The target was a DUF465 domain-containing protein from Microvirga.

Target sequence: MSTHVDYQPVQSASGPRRIYSPDLLPHMQSLLAEIADLDCALEKDLQATKNSSYSEAHKSELIQELKRRHRERHTPIAMELAALEKKVAQELQL

Starting nanobody, numbered sequentially along the chain: EVQLVESGGGLVQPGGSLRLSCTASGMIFNIFFQGWYRQAPGNQRELAATIMRSGLIIYADSVKGRFTISRDKNTVYLQMNSLKPEDTAVYYCHLIEKESGDYFGPYWGQGTQVTVSS

Modelled complex:
């Protein structure tokens, strides 16, 4: 369930009416929050790896794997955000 | 590698204003979006405002009407007006780059402290 708290503007009866899908912008906000969570988690894991007692060669391998896993999770979310951006920009005539 | 440099944080009284800036440098091919997240003590990092390549701007509901994001070349600004104590946080510049159909990041700045206190 969305935690959307923003109201869409209500136009007067004498003005043009614009009805936007109420789900698109909150959905984009949610995707941006998911991306930030993934990015912060990666930063935390990279720092922990850098501070570990593993050899430098092993650290390099772990860092590559952490970045690979992050990219696998990040890319689908970024693609969904790009698709929603296109829809919203079209609806707002940008 | 992309580097983000923030500036503009500080201490202000409630109702005051600050303007943050973030300049991106390095090899930047295609910016997908760039913006500001903030993290208050004990909280997760949350969106404040972002501007996408299309020009679409997305604000967090808590700052809408008080914050304005803008872009000039490789610099993004956040004008913060009518500041409240709950806006106190470290503000991080964030950038996602697209290259050859792939998305890259994270690119985060080091953060700039904003403190709103009487």
């Amino acid at each position: 369930m969305s935690t959307h708290v923003d109201y869409q503007p209500v136009q007067s009866a004498s003005g043009p009416r614009r009805i936007y899908s109420p789900d698109l912008l909150p959905h984009m906000q949610s995707l941006l929050a998911e991306i930030a969570d993934l990015d912060c988690a990666l930063e935390k894991d990279l720092q922990a790896t850098k501070n570990s007692s593993y050899s430098e060669a092993h650290k390099s391998e772990l860092i590559q794997e952490l970045k690979r896993r992050h990219r696998e999770r990040h890319t689908p979310i970024a693609m969904e955000l790009a698709a929603l951006e296109k829809k919203v920009a079209q609806e707002l005539q940008l | 590698e992309v580097q983000l440099v923030e500036s503009g944080g500080g201490l202000v009284q409630p109702g005051g204003s600050l303007r943050l800036s973030c300049t991106a440098s390095g090899m930047i091919f295609n910016i997908f979006f760039q913006g500001w997240y903030r993290q208050a003590p004990g909280n997760q990092r949350e969106l404040a405002a972002t501007i996408m390549r299309s020009g679409l701007i997305i604000y967090a509901d808590s700052v809408k009407g008080r914050f304005t994001i803008s872009r000039d070349k490789n610099t993004v600004y956040l004008q913060m007006n009518s500041l409240k104590p709950e806006d106190t946080a470290v503000y991080y510049c964030h950038l996602i780059e697209k290259e050859s159909g792939d998305y890259f990041g994270p690119y985060w700045g080091q953060g700039t402290q904003v403190t709103v206190s009487s």

All structures and changes in binding described here were computational predictions, and none was checked by experiment.

The first round changed the binder's Phe32 to Tyr, Ser54 to Thr, Leu56 to Val and Ile58 to Leu. Phe32 had rested on target Ala78, Leu81 and Ala82, Ser54 had hydrogen-bonded to target Glu85, and Leu56 and Ile58 had shared target Met28. The set was expected to hurt binding severely. No reliable complex emerged, leaving the cause unclear, and the starting sequence remained the working design.

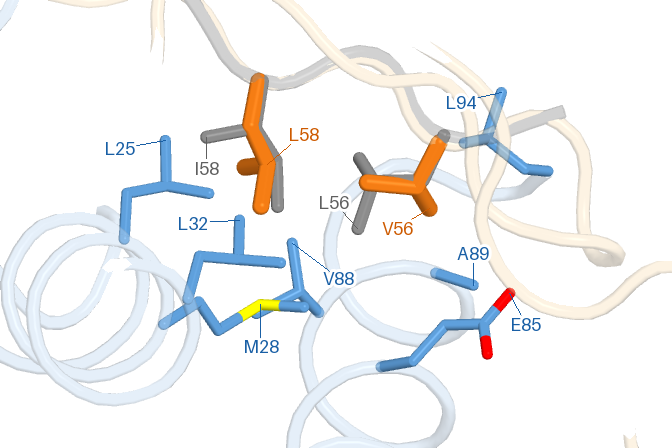
Leu56 to Val and Ile58 to Leu, overlaid on the earlier pose near target Met28, Leu32 and Val88, with old side chains gray, new ones orange and target residues blue. Each close-up shows one of several predicted models, with close polar atoms joined by dashes; some don't hold up in repeat predictions, and the text doesn't count them.

Round 2 combined Phe32 to Ser, Ser54 to Thr, Gly55 to Val and Pro106 to Gly. Gly55 had grazed target Leu94, while Pro106 had lain against target Asp39 and Leu42. These substitutions were expected to hurt greatly and were dropped. The binder shifted: Val55 reached target Leu94, but Ser32 found no stable partner and Thr54 lacked the bonds to Glu85. Losing nonpolar surface and hydrogen bonds together probably outweighed the gain.

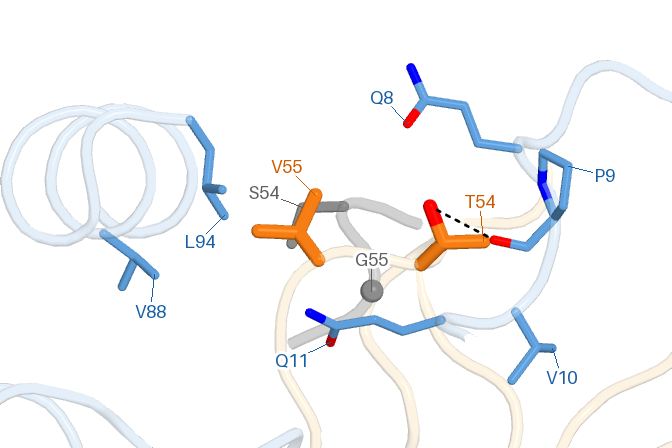
Ser54 to Thr and Gly55 to Val, with the old binder overlaid on the new pose, near target Val10, Gln11 and Leu94.

In round 3, Ile58 went to Thr, His94 to Ala and Tyr103 to Leu. The original residues had, respectively, contacted target Met28 and Leu32, hydrogen-bonded to target Asp39, and covered target Ala78 and Met79. The variant was discarded, as it was expected to hurt binding badly. It could not be placed with confidence, perhaps because separate parts of the interface were trimmed at once.

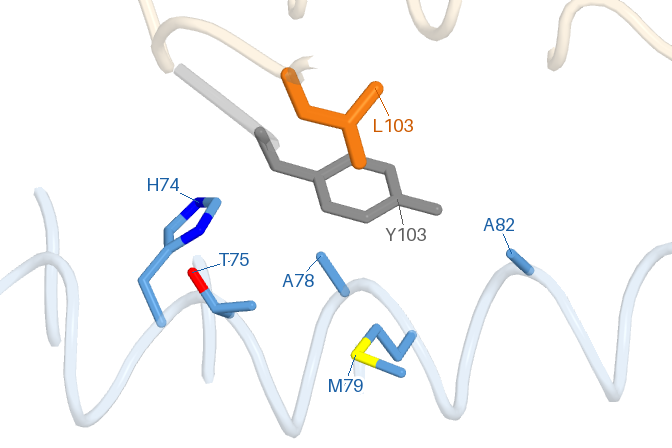
Tyr103 to Leu, overlaid on the earlier pose beside target Thr75, Ala78 and Met79.

Round 4 changed Phe33 to Leu, Leu56 to Glu and Pro106 to Asp. Phe33 had sat against target Leu32, Ile35 and Leu81, Leu56 against target Met28, Glu85, Val88 and Leu94, and Pro106 against target Asp39. Together they were expected to hurt substantially and were not kept. No dependable pose was found, though carboxylates introduced near the acidic Glu85 and Asp39 may have been repelled.

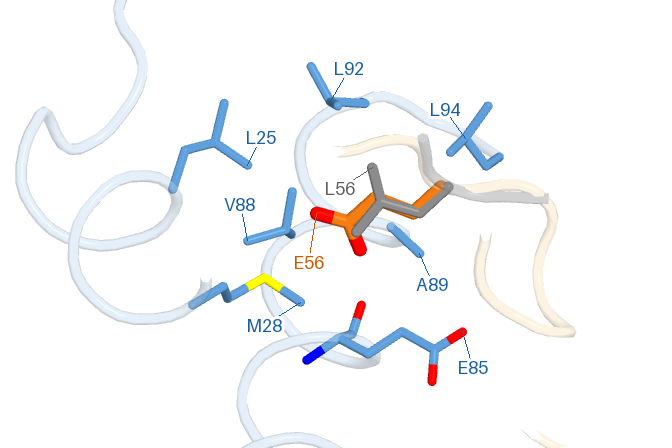
Leu56 to Glu, overlaid on the earlier pose among target Met28, Glu85 and Val88.

Phe33 to Trp, Arg53 to Tyr, Ser54 to Asp and Gly55 to Ala made up round 5. Phe33 had occupied the nonpolar patch around target Leu32, and Arg53 had brushed target Glu85, the partner of Ser54. This combination was expected to hurt heavily and was set aside. The binding mode was unresolved. Crowding by tryptophan and repulsion between Asp54 and Glu85 were both plausible causes.

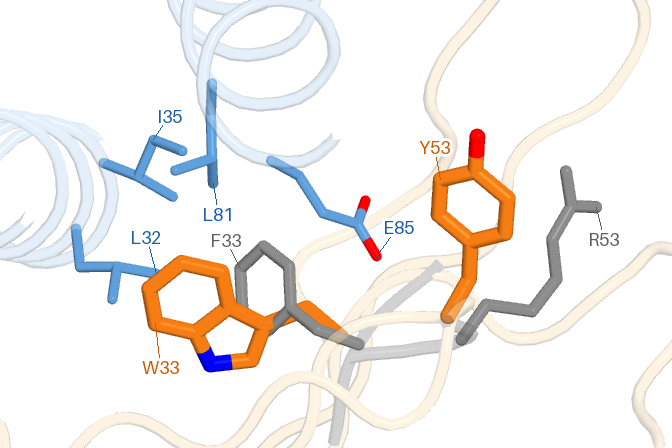
Phe33 to Trp and Arg53 to Tyr, overlaid on the earlier pose near target Leu32, Ile35, Leu81 and Glu85.

Round 6 took Thr50 to Val, Leu56 to Phe and Ile58 to Phe. Thr50 had touched target Leu32, and the other two had met target Met28. The changes were expected to hurt by a wide margin, so the working design stood. The complex was too uncertain to interpret, although two neighboring aromatic rings may have been too bulky for this surface.

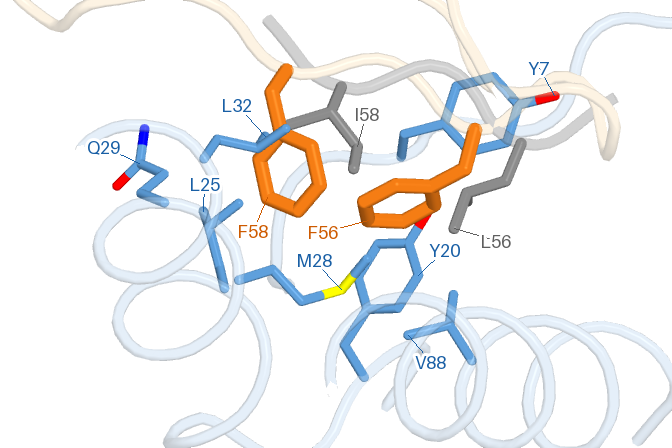
Leu56 to Phe and Ile58 to Phe near target Leu25, Met28, Leu32 and Val88.

Round 7 tested Leu56 to Pro alone, replacing a side chain that had spanned target Met28, Glu85, Val88 and Leu94. It was expected to hurt sharply and was rejected. Pro56 touched target Val88 and Leu92, but the binder moved, separating Phe33 from target Ile35 and Thr50 from target Leu32. Proline restricts the backbone and lacks an amide hydrogen, so it may have distorted CDR2.

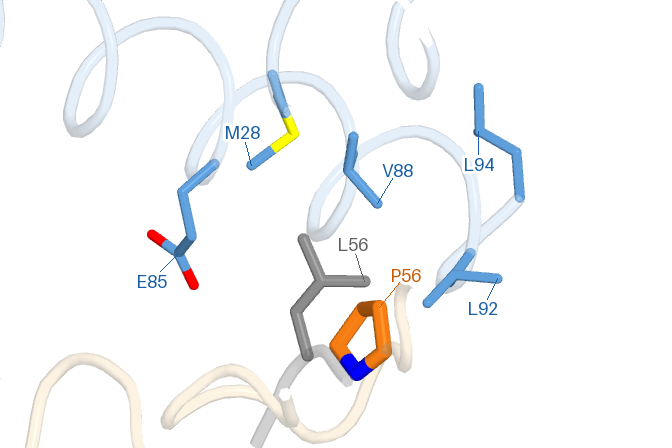
Leu56 to Pro near target Met28, Glu85, Val88 and Leu92.

Round 8 brought Thr50 to Leu, Arg53 to Lys, Leu56 to Trp and Ile96 to Leu. Thr50 and Leu56 had adjoined target Leu32 and Met28, respectively, Arg53 had skimmed target Glu85, and Ile96 had leaned on target His74. The group was expected to hurt considerably and went no further. It yielded no trustworthy pose, possibly again because of added bulk at position 56.

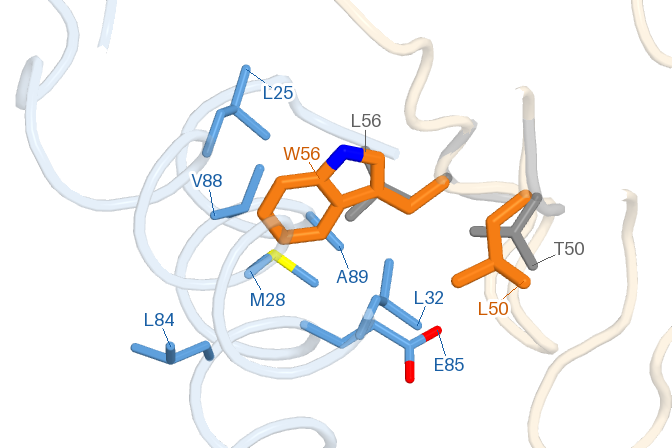
Leu56 to Trp and Thr50 to Leu, overlaid on the earlier pose near target Met28, Leu32 and Val88.

Round 9 changed only Gly105 to Leu, at a CDR3 position that had made glancing contact with target His70. The substitution was expected to help and entered the working design. Leu105 itself had no persistent contact. Instead, Phe104 settled onto target His74 and Ala78, and Tyr103 moved from Ala78 to target Arg71. The benefit was therefore probably indirect, with the less flexible leucine favoring a different loop shape.

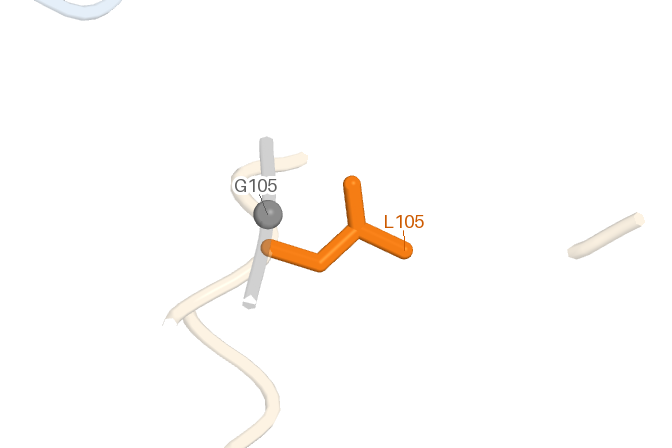
Gly105 to Leu, with no target residue close enough to be drawn.

In round 10, Phe32 went to Leu, Leu56 to Val and Pro106 to Ser. Phe32 had covered target Ala78, Leu81 and Ala82, Leu56 had reached target Met28, Glu85 and Val88, and Pro106 had bordered target Asp39 and His70. The three were expected to help and were carried forward. Binder Leu32 retained Ala82, Val56 retained Val88, and Ser106 hydrogen-bonded to Asp39, while Arg53 gained a salt bridge to Glu85. The new polar contacts may have offset the reduced packing, though no substitution could be credited alone. Val56 had also appeared in round 1, so its effect evidently needed to be judged in context.

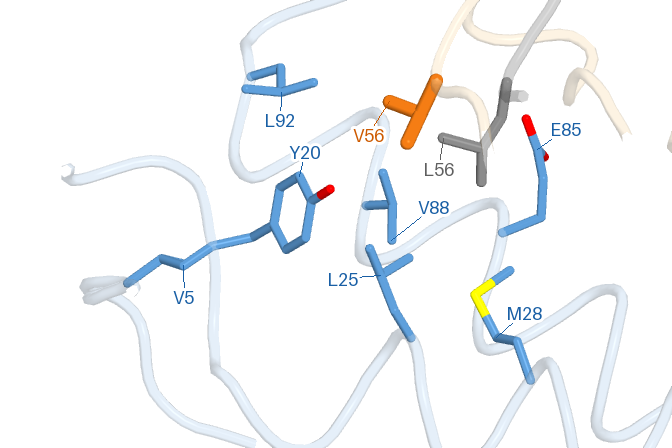
Leu56 to Val near target Met28, Glu85 and Val88.

Round 11 changed binder Leu32 to Met, Thr50 to Pro and Arg53 to Pro. These residues had, in order, touched target Ala82, grazed target Leu32 and paired with target Glu85. The variant was expected to hurt markedly and was abandoned. Met32 and both prolines contacted the same partners, but the salt bridge disappeared and Val56 left target Val88. Backbone strain from two prolines may have mattered more than the lost charge.

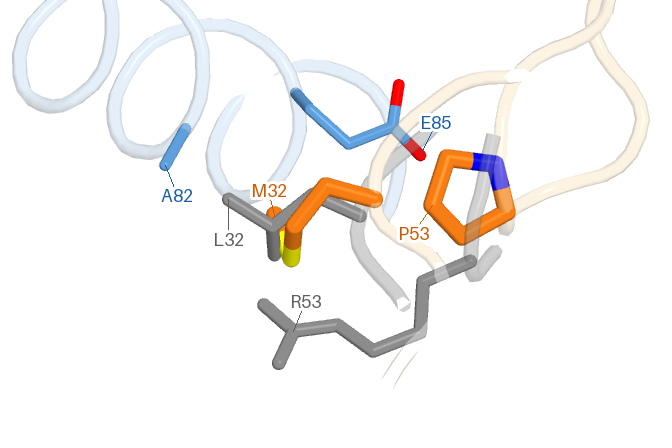
Leu32 to Met and Arg53 to Pro beside target Ala82 and Glu85.

Round 12 combined Met52 to Phe, Ser54 to Arg, Lys98 to Glu and Gly101 to Pro. Met52 had contacted target Met28 and Glu85, and Ser54 had touched target Ala89 and made a backbone hydrogen bond to Glu85. The other two had no lasting contacts. This set was expected to help, and it became the working design. Phe52 extended the packing to target Leu32 and Leu81. Arg54 kept the backbone bond and took over the Glu85 salt bridge from Arg53, despite lying near positively charged target Lys86. Glu98 stayed clear of the target and Pro101 only skimmed target Met79, so the CDR2 pair seemed the likelier source of the gain.

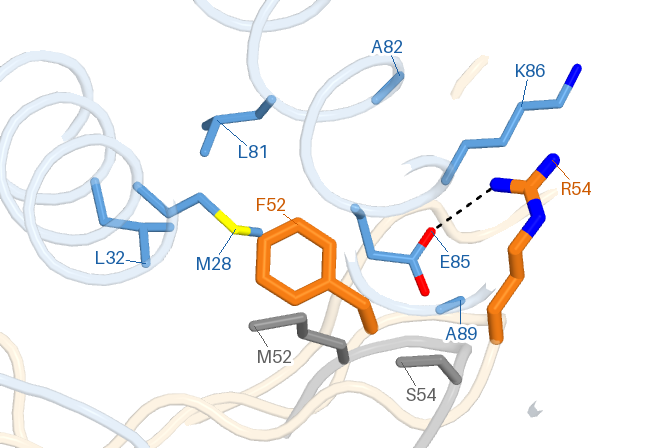
Ser54 to Arg and Met52 to Phe among target Met28, Leu32, Leu81, Glu85 and Lys86.

Binder Leu32 to Tyr, Phe52 to Asn, Ile58 to Glu and Asp102 to Glu followed in round 13. Leu32 had touched target Ala82, Phe52 and Ile58 had shared target Met28 and Leu32, and Asp102 had brushed target Thr75 and Met79. The substitutions were expected to hurt severely and were not adopted. No credible complex formed, perhaps because a charged side chain had been placed against a largely nonpolar patch.

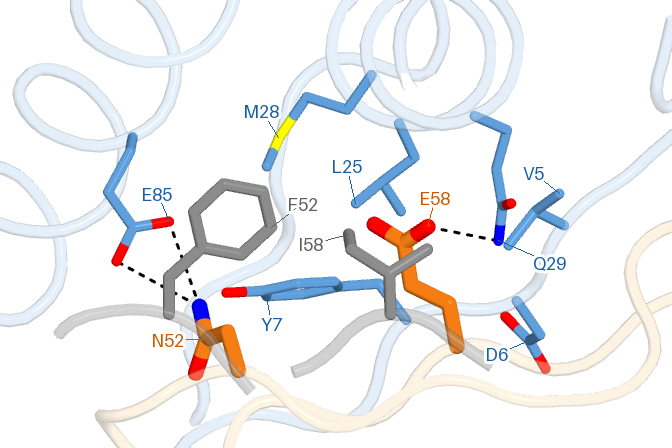
Ile58 to Glu and Phe52 to Asn near target Met28, Gln29 and Glu85.

Round 14 isolated Phe52 to Thr, removing the ring that had contacted target Met28, Leu32, Leu81 and Glu85. It was expected to make little difference, and Phe52 was retained. Thr52 hydrogen-bonded to Glu85, while Phe33 picked up contacts with Met28 and Glu85. These gains apparently compensated for the ring, suggesting that position 52 did not have to be aromatic.

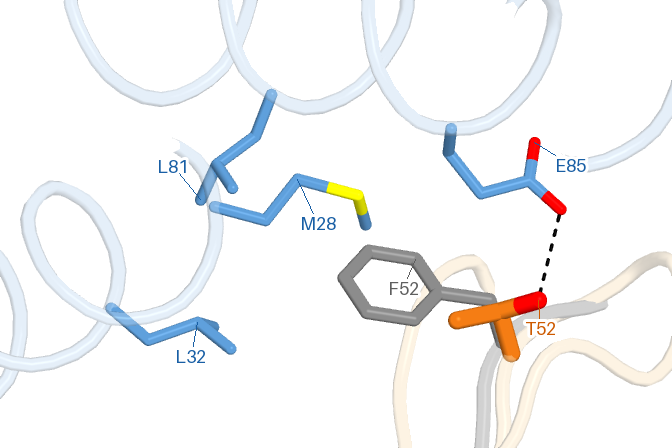
Phe52 to Thr near target Met28, Leu32, Leu81 and Glu85.

Round 15 changed Thr50 to Val, Gly55 to Asn, Asp102 to Glu and Tyr103 to Phe. Thr50 had met target Leu32 and Tyr103 target Arg71, whereas Gly55 and Asp102 had only fringe contacts. The set was expected neither to help nor to hurt appreciably, leaving the working design unchanged. Val50 and Phe103 kept the same partners, so the missing hydroxyls probably contributed little. Glu102 reached target Met79, but Phe33 lost target Leu81.

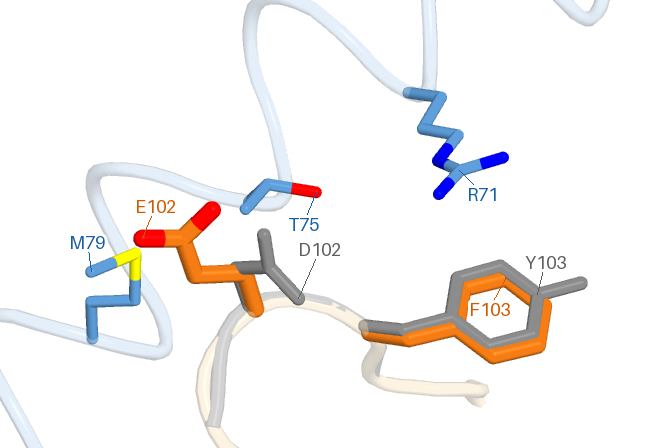
Asp102 to Glu and Tyr103 to Phe near target Arg71, Thr75 and Met79.

In round 16, Phe52 went to Tyr, Ile57 to His, Ile58 to Asn and Phe104 to Ile. Phe52 and Ile58 had both contacted target Met28 and Leu32, Ile57 had no regular partner, and Phe104 had covered target Ala78 and Met79. The combination was expected to hurt and was dropped. Ile104 kept its contacts, but the pose shifted, and Tyr52, Asn58, Thr50 and Tyr37 all lost interactions with target Leu32. Weaker coverage of that residue was a likely cause.

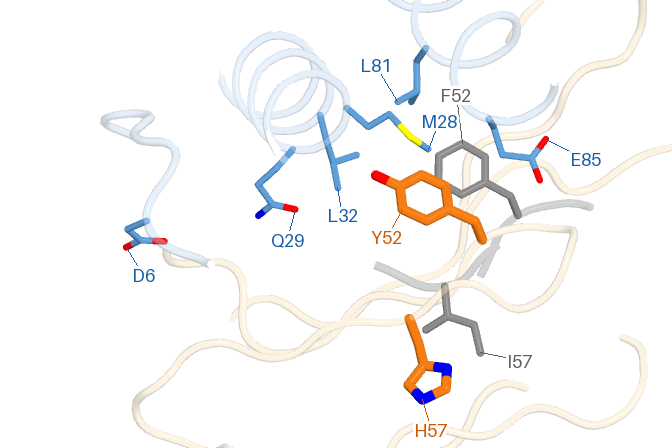
Phe52 to Tyr and Ile57 to His near target Met28, Gln29, Leu32 and Glu85.

Round 17 combined Phe52 to Thr, Arg53 to Ser and Tyr103 to Asp. Phe52 had bridged target Met28, Leu32, Leu81 and Glu85, Arg53 had grazed target Ala82 and Glu85, and Tyr103 had rested on target Arg71. Binding was expected to stay about the same, and the variant was not taken up. Thr52 again hydrogen-bonded to Glu85, Ser53 made no consistent contact, and Asp103 formed a salt bridge with Arg71. These gains may have been canceled by reduced packing on target Leu32 and the loss of Arg54's backbone bond.

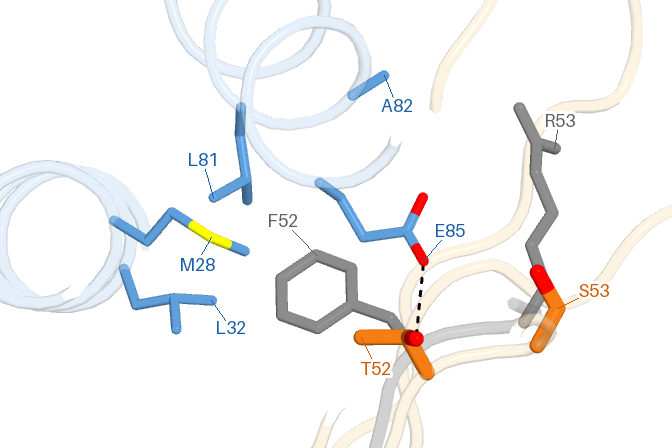
Phe52 to Thr and Arg53 to Ser near target Leu32, Ala82 and Glu85.

The best design overall came from round 12 and also carried the substitutions from rounds 9 and 10. It had a confidently modelled interface and was predicted to bind far better than the starting nanobody.

Final sequence: EVQLVESGGGLVQPGGSLRLSCTASGMIFNILFQGWYRQAPGNQRELAATIFRRGVIIYADSVKGRFTISRDKNTVYLQMNSLKPEDTAVYYCHLIEEESPDYFLSYWGQGTQVTVSS

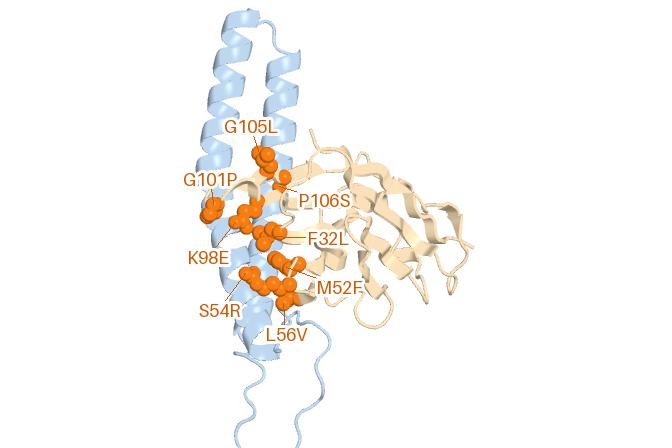
The whole final complex, with the target pale blue, the binder pale orange and side chains that differ from the start as orange spheres.

The predictions favored a binder that covered the target's nonpolar helical surface at Met28, Leu32, Leu81 and Val88. Binder Phe33, Phe52, Val56 and Ile58 did this, although a threonine that bonded to target Glu85 served about as well at position 52. Compact nonpolar residues suited positions 32 and 56, and Phe104 covered target Ala78 and Met79, apparently aided by leucine at 105. The target's acidic residues favored positive charge or hydrogen-bond donors, with Arg54 facing Glu85 and Ser106 and Trp108 facing Asp39. Tyr37 and the backbone of Tyr59 added hydrogen bonds to target Leu32 and Gln29, while position 103 accepted an aromatic ring or an acid beside target Arg71.

The clearest substitution to avoid was proline at 56. The predictions also disfavored variants with aromatic bulk at 56, prolines at 50 and 53, polar residues at 58, or acids at 54, 56 or 106, though these were only tested alongside other substitutions.